Side-chain replacements in an antibody Fv modelled against a DUF904 domain-containing protein

The starting design was an antibody Fv positioned against a mostly helical surface of a DUF904 domain-containing protein from Bradyrhizobium, with the heavy-chain loops making most of the contacts. All structures and changes in binding described here came from computational prediction, and none was measured experimentally.

Target sequence: MDELRQIELDVVDGERRLAELEALLIELKQLNEDTTKVQAEFEVTRKNQLDREQSRQRLLSLLHP

Starting design: VH: QVQLVQSGAEVKKPGSSVKVSCKVSGGISIYYGTNWVRQAPGQGLEWMGRIRRFLGTTNYAQKFQGRVTITADESTSTAYMELSSLRSEDTAVYYCARSEGGPHLDIWGQGTMVTVSS VL: DIQMTQSPSSLSASVGDRVTITCQASQDISNNLNWYQHKPGKAPNLLISDASTLQTGVPSRFSGSGSGTHFTFTISSLQPEDIATYYCQHPGSGRRTTFGQGTKLEIK

In silico complex, binder last:
Amino acid sequence: MDELRQIELDVVDGERRLAELEALLIELKQLNEDTTKVQAEFEVTRKNQLDREQSRQRLLSLLHP
Amino acid sequence: QVQLVQSGAEVKKPGSSVKVSCKVSGGISIYYGTNWVRQAPGQGLEWMGRIRRFLGTTNYAQKFQGRVTITADESTSTAYMELSSLRSEDTAVYYCARSEGGPHLDIWGQGTMVTVSS
Amino acid sequence: DIQMTQSPSSLSASVGDRVTITCQASQDISNNLNWYQHKPGKAPNLLISDASTLQTGVPSRFSGSGSGTHFTFTISSLQPEDIATYYCQHPGSGRRTTFGQGTKLEIK
Repeated sequence: MDELRQIELDVVDGERRLAELEALLIELKQLNEDTTKVQAEFEVTRKNQLDREQSRQRLLSLLHP
Repeated sequence: QVQLVQSGAEVKKPGSSVKVSCKVSGGISIYYGTNWVRQAPGQGLEWMGRIRRFLGTTNYAQKFQGRVTITADESTSTAYMELSSLRSEDTAVYYCARSEGGPHLDIWGQGTMVTVSS
Repeated sequence: DIQMTQSPSSLSASVGDRVTITCQASQDISNNLNWYQHKPGKAPNLLISDASTLQTGVPSRFSGSGSGTHFTFTISSLQPEDIATYYCQHPGSGRRTTFGQGTKLEIK
């Protein structure tokens, strides 16, 4: 139960971080600034978010066979 | 719901420094920039600079380069603007502001009046 | 840096009038121009982003248009609560931002 609650909190946090990175990418593109570092961070954050979502699904499967 | 709450009004003598704080509800994002804008009496809005912690960058308007220092403290969710070598022309309301999408400034603090007088 | 020039610097109009404010950029900025309302004793308020995109909760009497170097902000029917100074703003190229000088709007 605590593990599922923690992963759910981590998923919500990951959604927020992806939204913030997308907003920064939009800002940098409009300002004609280099986006390389933000694009790299976005990809890492997206991959980590997919892993968290997959872990949540595995936990839900174990609780509701 | 992001809110920016600034420190109170200040009265300063010429040659001194002022440090204005800006507390960000929900925490300081390392990704979003915190911008500082001022307005002197009878004058327009004037952008002073911005800090973006993730990029490791601080950008200052040329006019303020060398006198302004913008910092942020993530543990207290607070950004700061320090202006040194104050002159009477620095009498103004100072605002912090940020965006939640794109380069426009859609969230503003309430402003901090700084008066510089002998 | 890109310079923004607003016209007029001040304006008096009657309730119900159509009000037009212009902003000229020193070079082509595409649609990268925002409009702010600033009332004394309050923080500035973003009304329009990207030349013509009306912000949520902003009355439909406000509008913006233009691209390139010439931009227009319009209040279709002036209301008493619209007394303010209005600013155009280009977010800037090269990590800096520039406001216009402002247009002070008063009721006759």

Heavy- and light-chain residues carry the prefixes H: and L:, and target residues have no prefix. Numbering is sequential along each chain and follows no antibody scheme.

In CDR-H1, H:S29 hydrogen-bonded to E20, H:Y31 lay against E20 and L21, and H:Y32 against E20 and A23. In CDR-H2, H:R52 formed salt bridges with E27 and E33, and H:L55 contacted L28 and K37. H:F54 rested on K37, V38 and E41 and made a backbone hydrogen bond to K37. H:P103 of CDR-H3 met E27, Q30 and L31, while L:R95 of CDR-L3 touched E33. Each mutant was built from and compared with the reference, meaning the best design up to that point, initially the starting design.

The replacement H:G102→E altered a CDR-H3 glycine that grazed A23, E27 and Q30. Computed binding went down, and the reference was kept. The mutant could not be placed on the target with confidence, so its contacts were unknown. A glutamate here may have been crowded against the helix or repelled by E27.

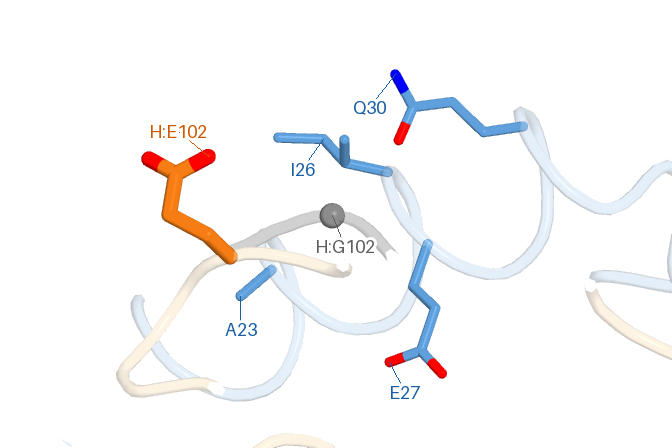
H:G102→E overlaid on the reference pose near A23, I26, E27 and Q30, with the old side chain in gray, the new one in orange and target residues in blue. Only one of the repeated predictions is pictured each time, with dashes for its possible hydrogen bonds; the description keeps to bonds found in a majority of the models.

H:R52→D exchanged the CDR-H2 arginine that paired with E27 and E33. The change lowered computed binding and was discarded. No reliable pose emerged. Aspartate would put a negative charge between two target carboxylates, probably turning attraction into repulsion.

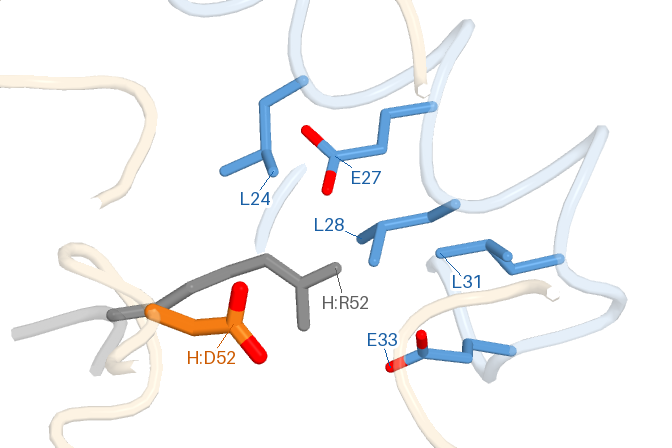
H:R52→D overlaid on the reference pose, with L24, E27, L28, L31 and E33.

H:R52→H was combined with H:G101→I, replacing the same salt-bridging arginine and a CDR-H3 glycine in marginal contact with A23. Computed binding fell, and neither replacement was retained. The pose was again uncertain. Histidine is shorter than arginine and mostly uncharged, so it was unlikely to span both glutamates, but the added bulk of isoleucine could also have contributed.

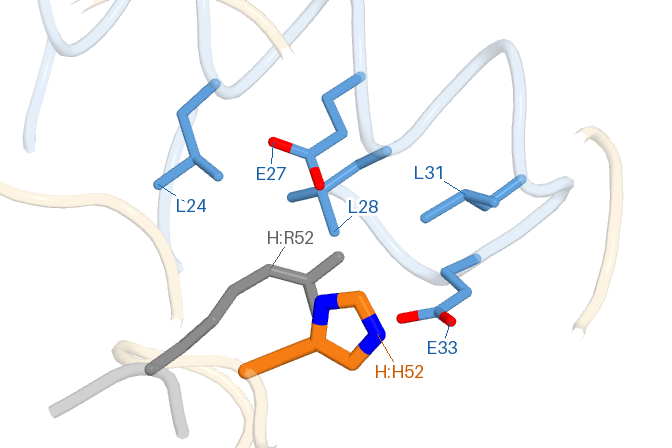
H:R52→H, shown with L24, E27, L28, L31 and E33.

H:S99→T added a methyl group to a CDR-H3 serine that had no consistent contact with the target. Computed binding went up, and this mutant became the reference. The threonine hydrogen-bonded to E27. Its branched side chain may have held the hydroxyl in a better orientation toward the carboxylate.

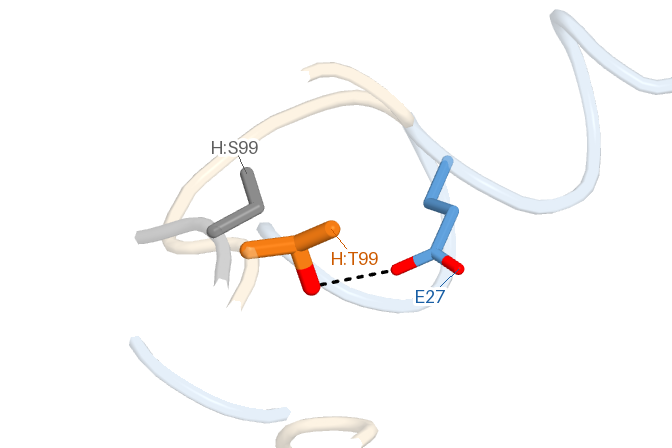
H:S99→T, shown with E27.

In H:F54→H, an imidazole took the place of the CDR-H2 phenyl ring that lay on K37, V38 and E41, at the position making a backbone hydrogen bond to K37. A large drop in computed binding followed, and the reference stood. The model gave no dependable pose. The smaller, more polar ring was probably a poor match for V38 and the aliphatic parts of the K37 and E41 side chains.

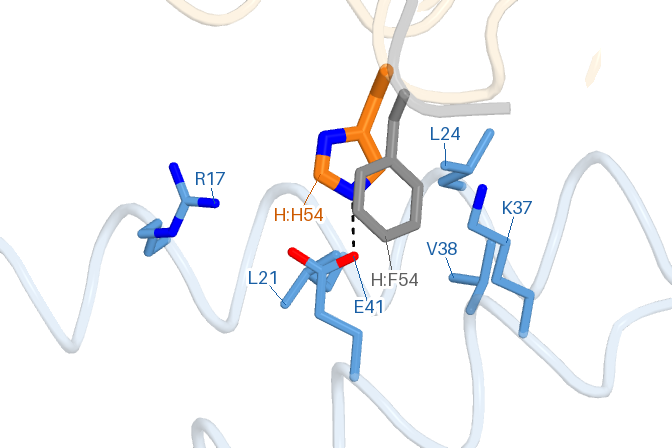
H:F54→H, shown with R17, L21, L24, K37, V38 and E41.

H:D106→G in CDR-H3 and L:R95→N in CDR-L3 were introduced together. Neither original residue contacted the target steadily in the reference, although L:R95 had touched E33 at the start. Computed binding rose, and both replacements were carried forward. The new residues also lacked steady contacts, but H:T99 now packed against E27. An indirect adjustment of the loops was plausible, though the gain could not be assigned to either replacement alone.

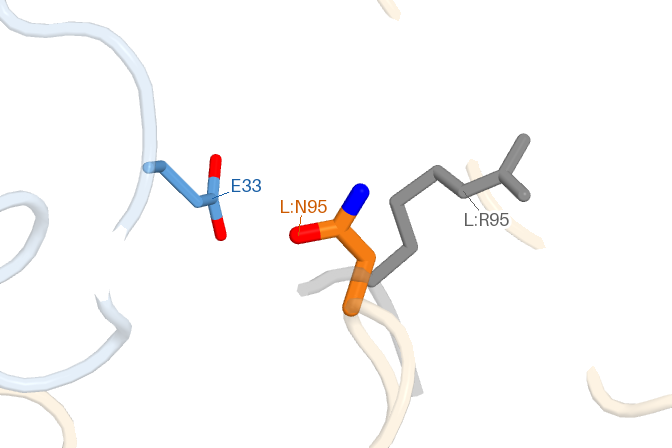
L:R95→N, shown with E33.

L:D50→T replaced a CDR-L2 aspartate that hydrogen-bonded to Q30. Computed binding was essentially unchanged, so the aspartate stayed. Threonine only brushed Q30, while H:Y31 gained a hydrogen bond to R17 and L:S93 a contact with E33. Either the original bond contributed little or these gains offset its loss.

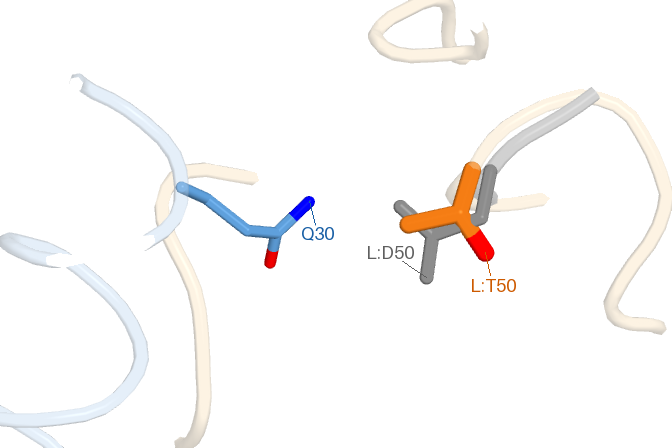
L:D50→T, shown with Q30.

H:F54→W and H:G102→W placed tryptophans at two sites. The phenylalanine had covered K37, V38 and E41, with its backbone bond to K37, and the glycine had lightly touched A23, I26, E27 and Q30. Computed binding went down sharply, and the pair was dropped. No pose could be assigned with confidence. Either indole might have been too large for its site. Their effects could not be separated, and each position had already responded badly to a different single replacement.

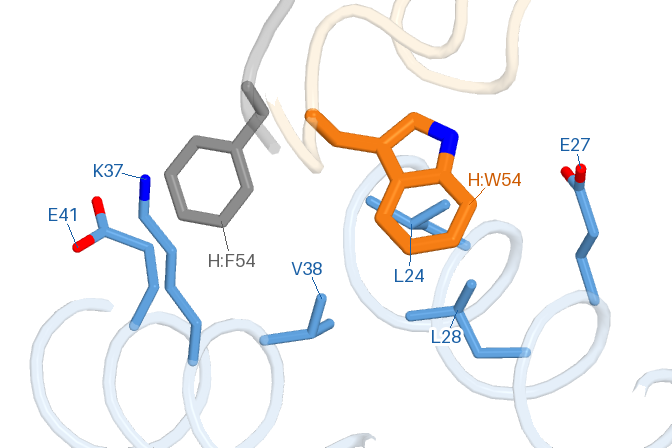
H:F54→W overlaid on the reference pose, with L24, E27, L28, K37, V38 and E41.

H:L55→S put a small polar residue in place of the CDR-H2 leucine, which in this reference rested against L28. The result was a steep fall in computed binding, and the leucine was kept. Serine made only a glancing contact with K37. Elsewhere, H:Y31 lost its packing against R17 and H:Y32 gained contact with A23. Loss of the hydrophobic contact between the two leucines was the likeliest cause.

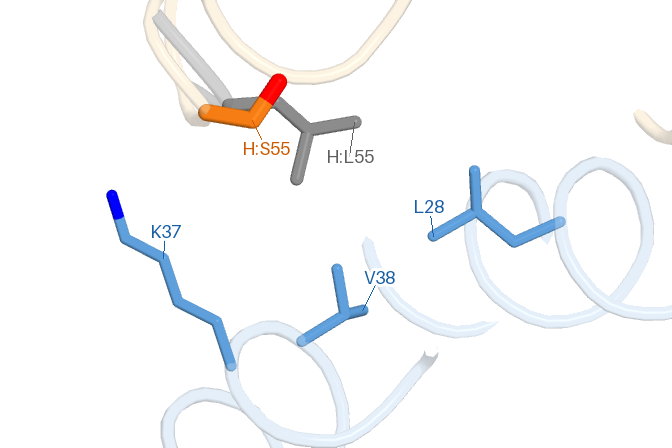
H:L55→S, shown with L28, K37 and V38.

H:P103→I changed the CDR-H3 proline that sat against E27, Q30 and L31. Computed binding declined, leaving the reference in place. Isoleucine kept only a faint contact with Q30. New interactions of H:Y32 with A23 and H:L55 with K37, and a salt bridge from H:R50 to E33, did not compensate. Since isoleucine is also nonpolar, proline probably mattered for its compact shape and its restraint of the loop.

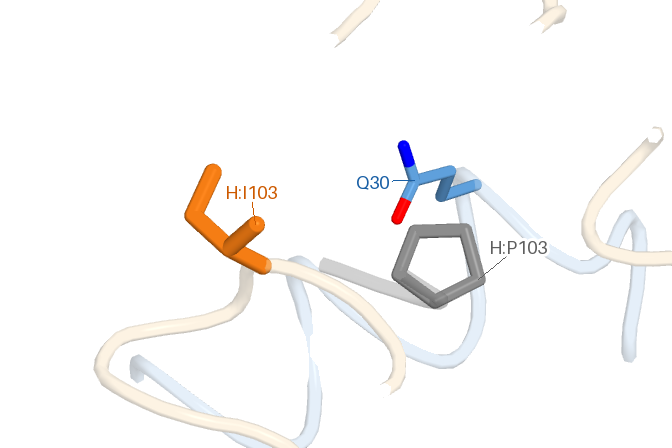
H:P103→I near Q30, with the reference binder overlaid on the mutant's pose.

H:R53→P replaced a CDR-H2 arginine that lay between H:R52 and H:F54 and had no stable target contact. This raised computed binding, and the mutant was adopted as the reference. Proline made no stable contact either, but H:L55 now packed against K37 and L:S93 against E33. It may have stiffened the loop in a shape that presented its neighbours well.

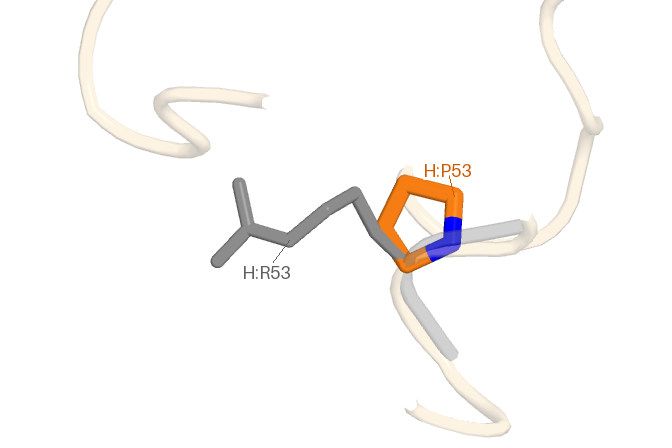
H:R53→P, with no target residue close enough to be drawn.

L:N32→L substituted a hydrophobic side chain for a CDR-L1 asparagine that just reached Q30. Computed binding held roughly level, and the replacement was not adopted. Leucine packed against Q30, but fuller contact with this polar residue apparently brought little net benefit.

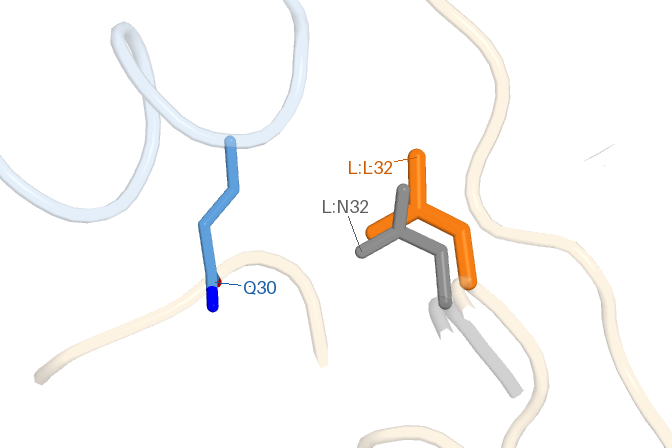
L:N32→L, shown with Q30.

L:N32→H put an imidazole at the same position, where the asparagine skimmed Q30. There was no appreciable change in computed binding, and the asparagine remained. Histidine also lay against Q30. The similar behaviour of three different side chains suggested a tolerant position at the edge of the interface.

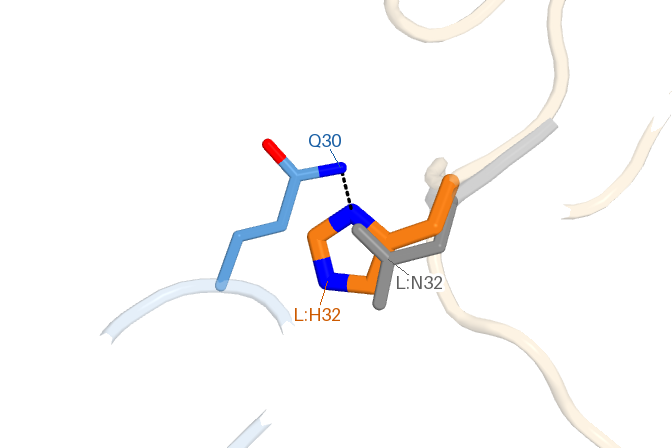
L:N32→H, shown with Q30.

H:S29→K lengthened the CDR-H1 residue that hydrogen-bonded to E20 and gave it a positive charge. Computed binding went down, and the serine was retained. Lysine made only slight contact with D13 and E20, and H:Y31 lost a hydrogen bond to E41. A short hydroxyl side chain seemed to fit E20 better than a long, flexible one, despite the complementary charge.

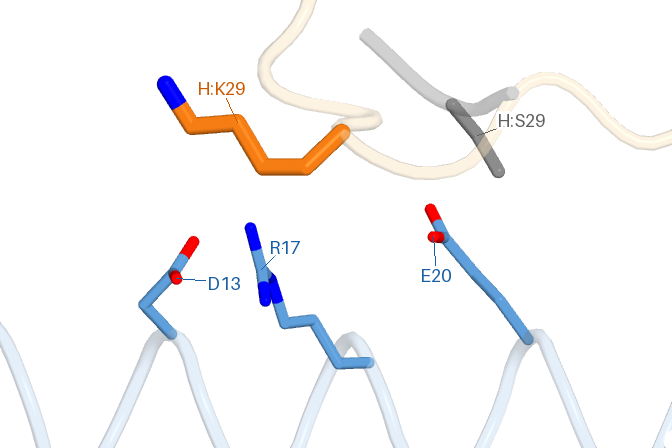
H:S29→K, shown with D13, R17 and E20.

H:I28→F introduced an aromatic ring at a CDR-H1 position that had marginally contacted R16. Computed binding increased, and the mutant became the reference. Phenylalanine had no steady target contact, and the hydrogen bond from H:Y31 to E41 disappeared here too. The contacts therefore did not explain the gain.

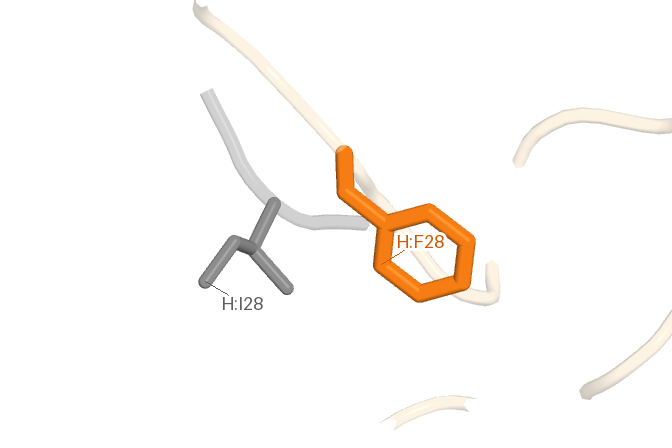
H:I28→F, with no target residue close enough to be drawn.

This mutant was the best design overall, carrying H:I28→F, H:R53→P, H:S99→T, H:D106→G and L:R95→N. Its computed binding was far above that of the starting design, and its interface was predicted with confidence.

Final design: VH: QVQLVQSGAEVKKPGSSVKVSCKVSGGFSIYYGTNWVRQAPGQGLEWMGRIRPFLGTTNYAQKFQGRVTITADESTSTAYMELSSLRSEDTAVYYCARTEGGPHLGIWGQGTMVTVSS VL: DIQMTQSPSSLSASVGDRVTITCQASQDISNNLNWYQHKPGKAPNLLISDASTLQTGVPSRFSGSGSGTHFTFTISSLQPEDIATYYCQHPGSGNRTTFGQGTKLEIK

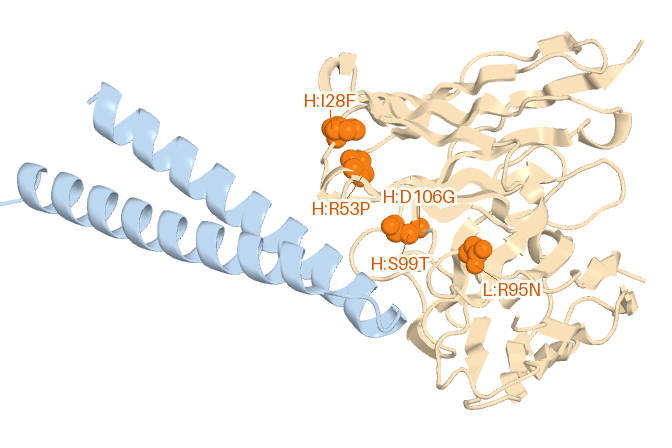
The final complex, with the target in pale blue, the binder in pale orange and side chains that differ from the start as orange spheres.

Taken together, the predictions favored a binder that met the target's glutamates with a well-placed positive charge and short hydroxyl side chains. Arginine at H:52 bridged E27 and E33, threonine at H:99 bonded to E27, and serine at H:29 bonded to E20. Nonpolar residues of the right shape were preferred alongside them: phenylalanine at H:54 over K37, V38 and E41, leucine at H:55 against L28 and K37, and proline at H:103 against E27, Q30 and L31. H:Y31 and H:Y32 together covered R17, E20 and L21, and L:S93 bonded to E33, although none of these three was varied. L:N32 and L:D50 hydrogen-bonded to Q30 in the final model but tolerated the replacements tried.

The predictions disfavored acidic residues near E27, more polar side chains at H:54 and H:55, lysine at H:29 and isoleucine at H:103. Both mutants that enlarged H:G102 also lost computed binding, which argued for keeping that position small. Four of the five retained replacements made no steady target contact, so the predictions favored preserving the main contact residues while varying the loop positions around them.